The target is a DUF559 domain-containing protein from Sphingomonadales. Its site combines an exposed strand with neighbouring helices, and the binder is a nanobody.

Target sequence: MARRLRRDMTDAERRMWTLLRENFPEARFRRQVPLLQYIADFASHRVRLVIEVDGSQHDVQVDAARTAAIEGQGYRVIRFTNYDVLTAEEGVFMVIDSAIRDAHPHPTLLHQGGGH

Starting nanobody: EVQLVESGGGLVKPGGSLRLSCAASGFTLRLYAMAWFRQAPGKEREFVSAIRFGGETYYADSVKGRFTISRDNAKNSLYLQMNSLRAEDTAVYYCARGQPFLEVEKPENFHYWGQGTLVTVSS

Modelled complex:
Amino acid sequence: MARRLRRDMTDAERRMWTLLRENFPEARFRRQVPLLQYIADFASHRVRLVIEVDGSQHDVQVDAARTAAIEGQGYRVIRFTNYDVLTAEEGVFMVIDSAIRDAHPHPTLLHQGGGH
Amino acid sequence: EVQLVESGGGLVKPGGSLRLSCAASGFTLRLYAMAWFRQAPGKEREFVSAIRFGGETYYADSVKGRFTISRDNAKNSLYLQMNSLRAEDTAVYYCARGQPFLEVEKPENFHYWGQGTLVTVSS
């Protein structure tokens, strides 16, 4: 179905996956997650968060219907461009960290040794 | 579900002030780019102000120094303080949500919108 595209992660997708595994292991993110008729780049069922990495600002605009459908299932959807991930990884981390903190009333899953 | 509800519009004399509010539900407001746009009769929607994740603020040149965007994370609400109002500020004002690093000046980049609140600046 999307086999070839999913097996050949872009550099930005690889960078995001590494970020998620290394910094948010308790959220248990998975790759290539089926949700409705879509396959999400990264999803955590535990915190009900979908993270999408798109090639351009234009791709983000075109995906509005996909975002609305997934959010209708009780997930939050956050999108970054490849450029955001490759050039502004610290900001990307901060958005994801903030999203995970807001999903958990108990902060133990977010204890990573600092205030950043 | 995502909802945005604007309030605080009304009739005000030139030089006056109004504070617009946008109550958000169904999402955490501070995680996204939030913006105010306005539309005068017969004109296209135009950018007014935005606040991104991390608190960076943006203003159209026509409102700089007169309008202030802010948010209250505890109330999950966005605000626009409008001072020194002019007749040209008369419009329906809309609250919008976009993804965190979105280019904020273009209305086509926003897919969630409120119903709007009318601001009339008249003698």

Residues are numbered sequentially along each chain, not by an antibody scheme. All structures and outcomes here come from computation, with none measured by experiment. Each mutant carries replacements in the incumbent, the best nanobody so far.

Would the L31→P/H111→D mutant be expected to bind more weakly than the starting nanobody, or more strongly? Far more weakly, with no reliable pose. In the incumbent, L31 rests against target S98 and A99, while H111 hydrogen-bonds to the backbone of target Q61 and touches A64. Proline may distort CDR1, and aspartate may sit poorly beside that alanine.

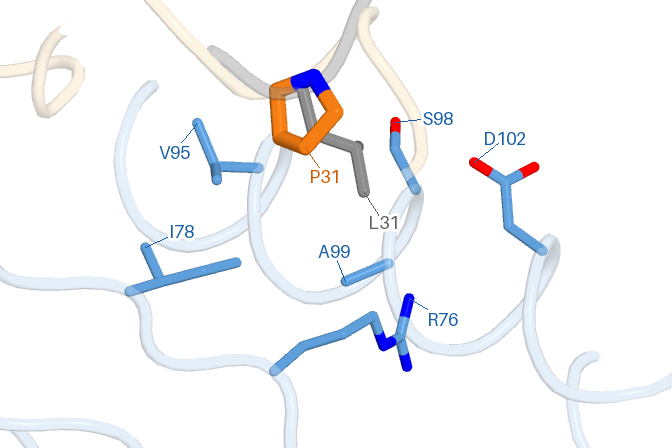
L31→P on the incumbent's pose, with the old side chain gray, the new one orange, and target residues including S98 and A99 blue. Each close-up shows one of several predicted models, with close polar atoms joined by dashes; the text follows the consensus of the predictions, so the two can differ.

Does R30→Y/N109→Q improve predicted binding? No, it makes it much worse. Binder R30 hydrogen-bonds to target S98 and forms a salt bridge with D102, while binder N109 only grazes target Q61. The mutant cannot be placed with confidence, so the lost charge, the bulky ring and the longer amide all remain suspects.

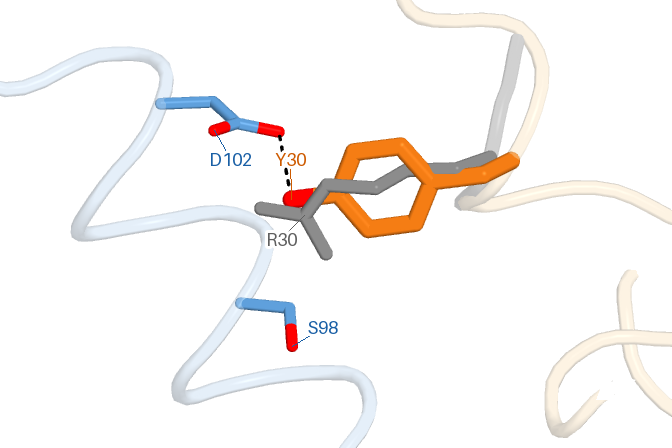
R30→Y beside target S98 and D102.

Up, down, or flat: predicted binding after Y32→K/N109→R? Sharply down, without a dependable pose. Binder Y32 hydrogen-bonds to the backbone of target V77 in the strand. A flexible lysine may hold that bond poorly and be repelled by target R76, though the new arginine could also contribute.

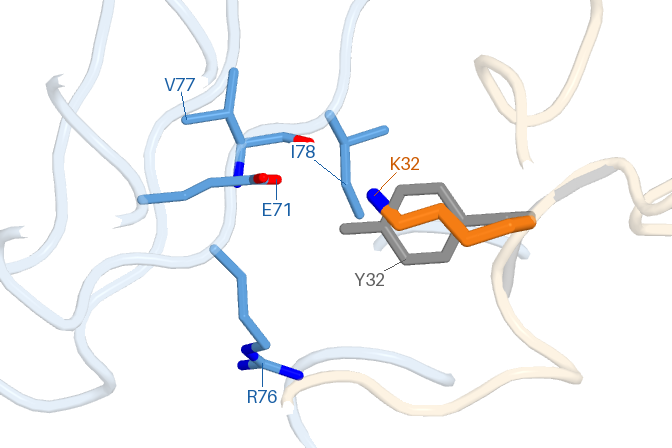
Y32→K on the incumbent's pose, near target E71, R76, V77 and I78.

Does L31→Y/F101→K impair modelled binding? Yes, severely, and no convincing complex emerges. Binder F101 sits in a largely nonpolar pocket formed by target F80, D84, G91, V92 and V95. Burying a lysine there is probably costly, and tyrosine may crowd the helix that binder L31 touches.

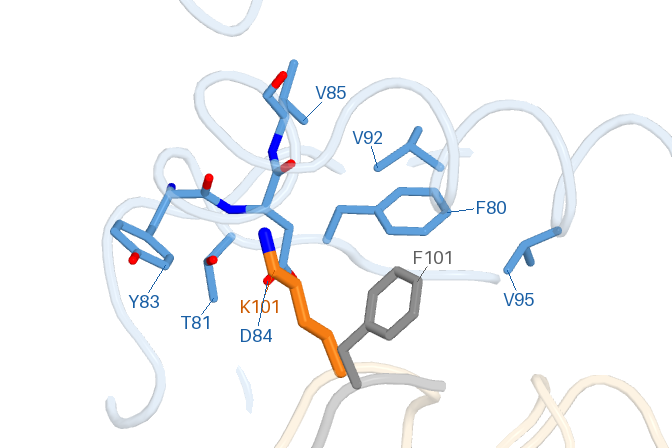
F101→K on the incumbent's pose, among target F80, D84, V92 and V95.

Does the Y32→W/Y112→K mutant retain less predicted affinity than the incumbent? Yes, far less, and its placement is uncertain. Both tyrosines donate hydrogen bonds, Y32 to the backbone of target V77 and Y112 to target E71. Tryptophan lacks the hydroxyl, and lysine, although complementary in charge to the glutamate, may not reproduce the ring's geometry.

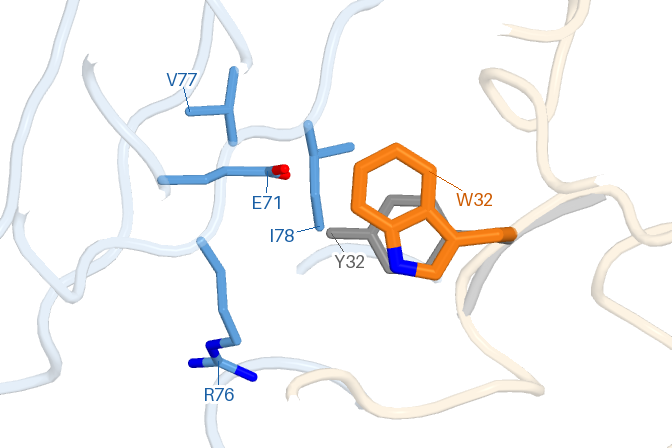
Y32→W on the incumbent's pose, near target E71, R76, V77 and I78.

Would Q99→D/P100→I be expected to weaken binding, or strengthen it? Weaken it greatly, leaving no trustworthy pose. Binder Q99 hydrogen-bonds to the backbone of target V77 and R79, and binder P100 lies against target I78 and V95. Aspartate is shorter and has no side-chain donor, while losing proline may loosen CDR3.

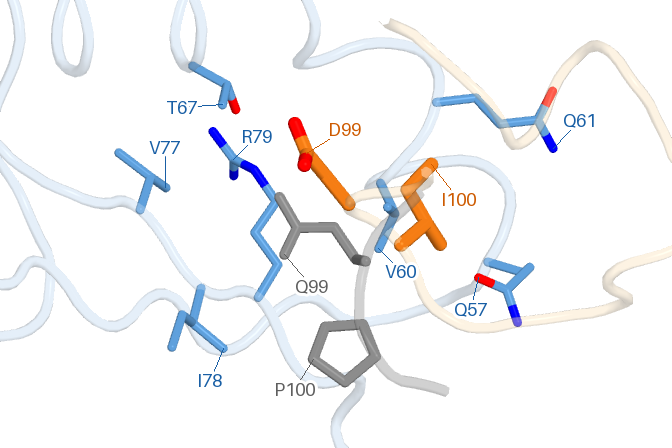
Q99→D/P100→I on the incumbent's pose, with target V77, I78 and R79.

Does F53→M/F101→Y improve computed binding? No, it is far worse, with no settled pose. Binder F53 covers target M94, V95 and S98, a surface that methionine may fit less snugly. Tyrosine adds a hydroxyl that the pocket around binder F101 may not accommodate. Either replacement could be responsible.

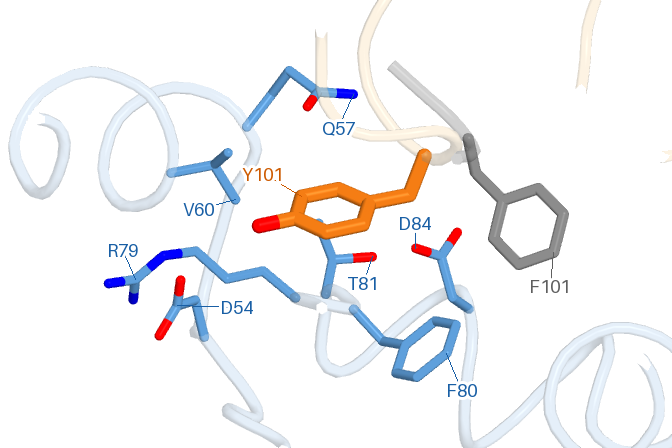
F101→Y on the incumbent's pose, near target R79, F80, T81 and D84.

Up, down, or flat: modelled binding after R97→N/Y112→T? Far down, and the binding mode is unresolved. Both original residues hold target E71, R97 through a salt bridge and Y112 through a hydrogen bond. The shorter, neutral replacements probably cannot reach it.

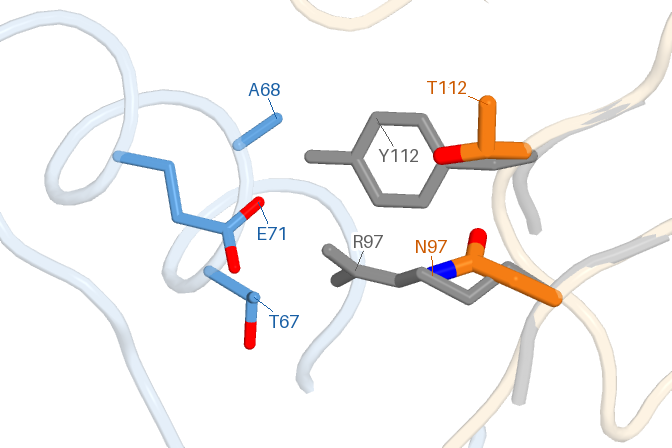
R97→N/Y112→T on the incumbent's pose, beside target T67, A68 and E71.

Does E108→D/N109→L impair predicted binding? No, it improves it. Both original residues merely brush target Q61. Now the backbone of binder D108 hydrogen-bonds to that glutamine, binder L109 leans on target Q57, and binder H111 gains a hydrogen bond to the backbone of target V60. This stretch of CDR3 seems to settle closer, and the mutant becomes the incumbent.

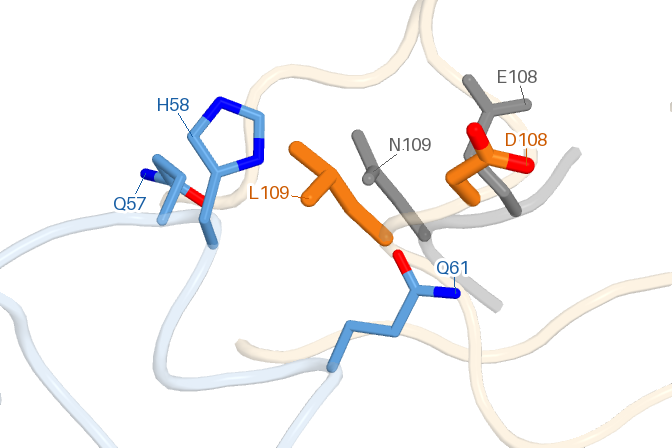
E108→D/N109→L with target Q57, H58 and Q61.

Does the R30→L/H111→L mutant retain less computed affinity than the incumbent? No, it holds more, and both replacements carry forward. Binder L111 gives up histidine's hydrogen bond and lies against target A64 and T67, whose methyl groups plausibly suit leucine. Binder L30 makes no lasting contact, but binder T28 now hydrogen-bonds to target D102, and binder L31 reaches target R76. The salt bridge from position 30 to that aspartate thus appears dispensable here.

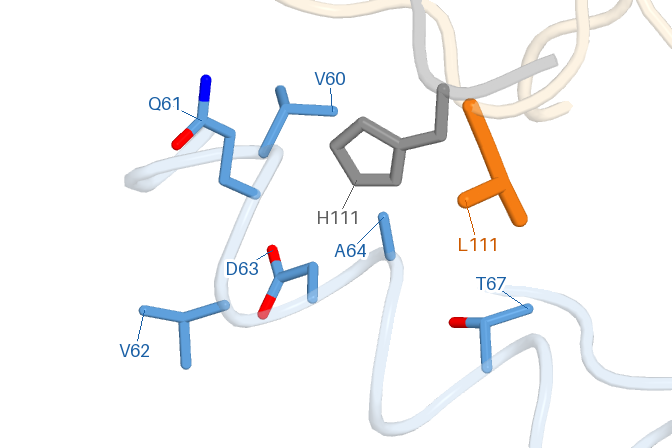
H111→L beside target V60, Q61, A64 and T67.

Would the L31→N/Y32→D mutant be expected to bind more weakly, or more strongly? More weakly. Binder N31 makes hydrogen bonds to target R76 and S98 but loses most of leucine's packing. Binder D32 trades the bond to target V77 for a salt bridge with target R76, which also ends up near the like charge of binder R97. The new polar contacts apparently do not repay these costs.

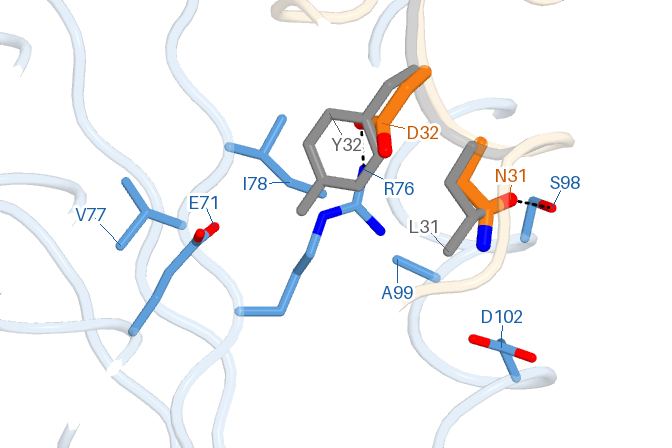
L31→N/Y32→D with target R76, V77, S98 and A99.

Does T28→E/F101→V improve predicted binding? No, it makes it much worse, and no credible pose results. Glutamate would bring a negative charge toward target D102, the threonine's hydrogen-bond partner. Valine is probably too small to fill the space between target F80 and V95.

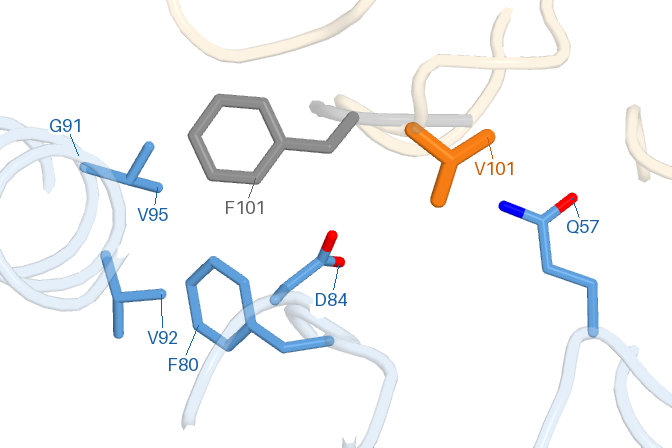
F101→V on the incumbent's pose, among target F80, G91, V92 and V95.

Up, down, or flat: computed binding after F101→Y/Y112→G? Steeply down, with the complex left uncertain. Glycine removes the side chain that bonds to target E71. Tyrosine at binder position 101 again accompanies a large loss, which suggests an unwelcome hydroxyl without isolating its effect.

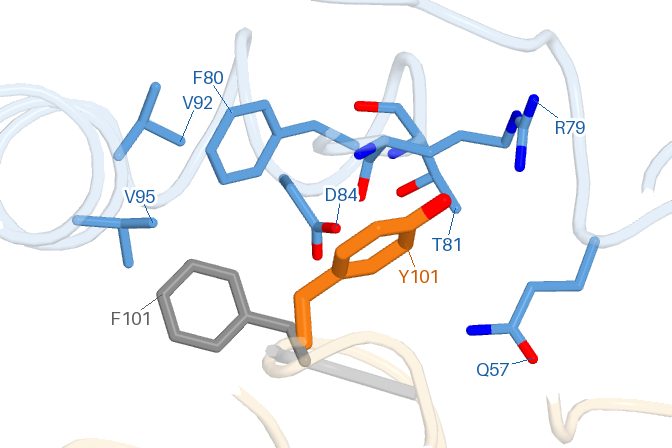
F101→Y on the incumbent's pose, with target F80, D84, V92 and V95.

Does L102→I/D108→E impair modelled binding? No, it improves it, and this mutant takes over as incumbent. Binder position 102 loses a faint touch on target Q57, while position 108, back to its starting glutamate, skims target V60 both before and after. These contacts do not explain the gain.

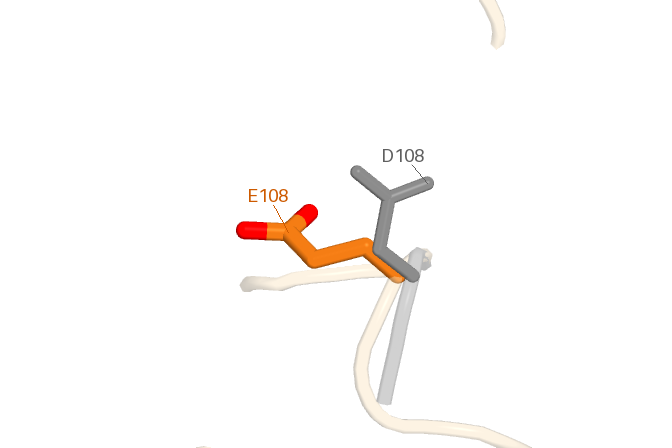
D108→E, with no target residue close enough to be drawn.

Does the T28→D/L31→I mutant retain less predicted affinity than the incumbent? Yes, it retains less. Binder D28 puts a like charge beside target D102 where there was a hydrogen bond. Binder I31 keeps target S98 and A99 but loses R76 and D102, and binder Y32 slips off target I78. Both repulsion and isoleucine's different branching may contribute.

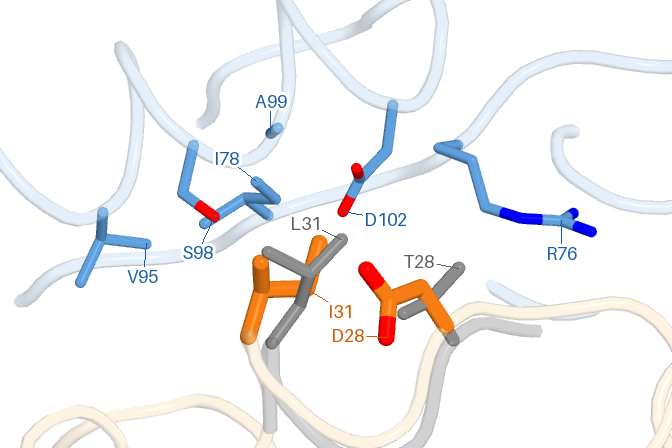
T28→D/L31→I with target R76, I78, S98, A99 and D102.

Would T28→I/F101→L be expected to weaken binding, or strengthen it? Weaken it greatly, and the mutant finds no reliable placement. Isoleucine lacks the hydroxyl with which binder T28 hydrogen-bonds to target D102. Leucine keeps binder position 101 nonpolar, but may fill the pocket by target F80, V92 and V95 less well than a flat aromatic ring. The loss could come from either replacement.

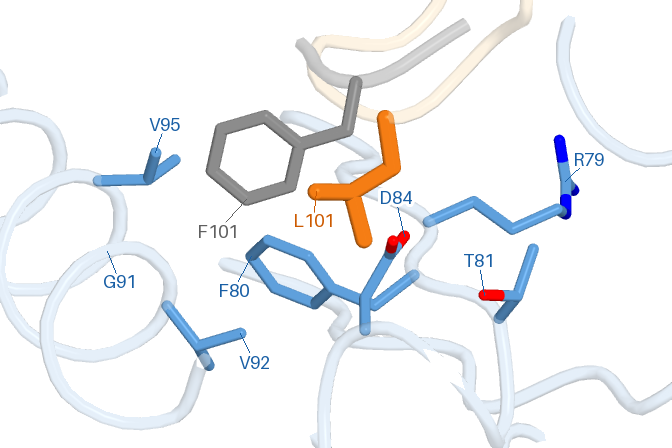
F101→L on the incumbent's pose, among target F80, D84, G91, V92 and V95.

Does L31→T/L109→Y improve predicted binding? No, it makes it worse. Binder T31 touches only target I78, whereas leucine spans target R76, S98, A99 and D102. Binder L109 has no stable contact in the incumbent, and in the mutant both Y109 and I102 meet target Q57. That gain seems too little to offset the smaller side chain at 31.

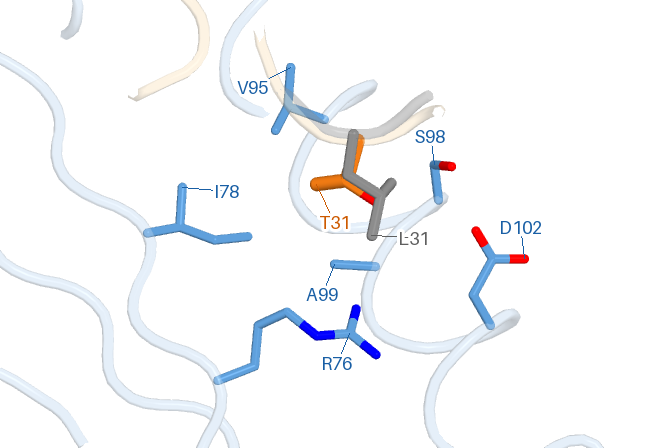
L31→T with target R76, I78, S98, A99 and D102.

The best design overall is therefore the incumbent produced by L102→I/D108→E. It differs from the start by R30→L/L102→I/N109→L/H111→L, has a confidently modelled interface, and is predicted to bind far better.

Final nanobody: EVQLVESGGGLVKPGGSLRLSCAASGFTLLLYAMAWFRQAPGKEREFVSAIRFGGETYYADSVKGRFTISRDNAKNSLYLQMNSLRAEDTAVYYCARGQPFIEVEKPELFLYWGQGTLVTVSS

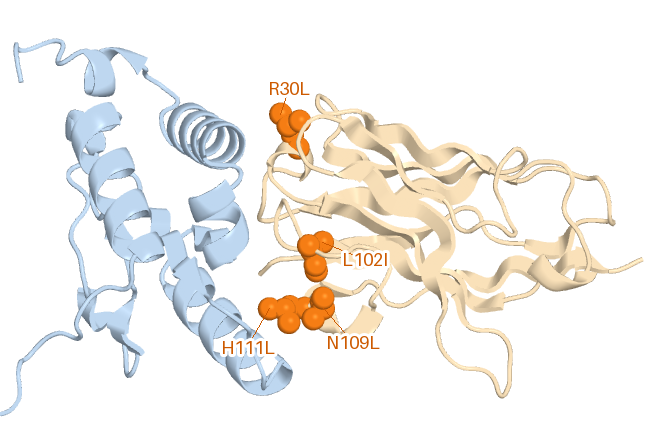
The whole final complex, with the target pale blue, the binder pale orange, and side chains that differ from the start as orange spheres.

The predictions favor a nonpolar core, with binder F101 in the pocket by target F80 and V92, binder P100 against target I78 and V95, and binder F53 over target M94 and V95. Around it, they favor binder Q99 and Y32 hydrogen-bonding to the strand's backbone, and binder R97 and Y112 holding target E71. On the flanking helices, they prefer leucines at binder positions 31 and 111, and a neutral hydrogen-bonding threonine at 28 facing target D102.

They disfavor acidic residues at binder position 28, smaller or more polar side chains at 101, alternatives to leucine at 31, and replacements that give up the bonds to the strand or to target E71. Because every mutant changes two residues together, each of these preferences is an inference from paired outcomes and modelled contacts.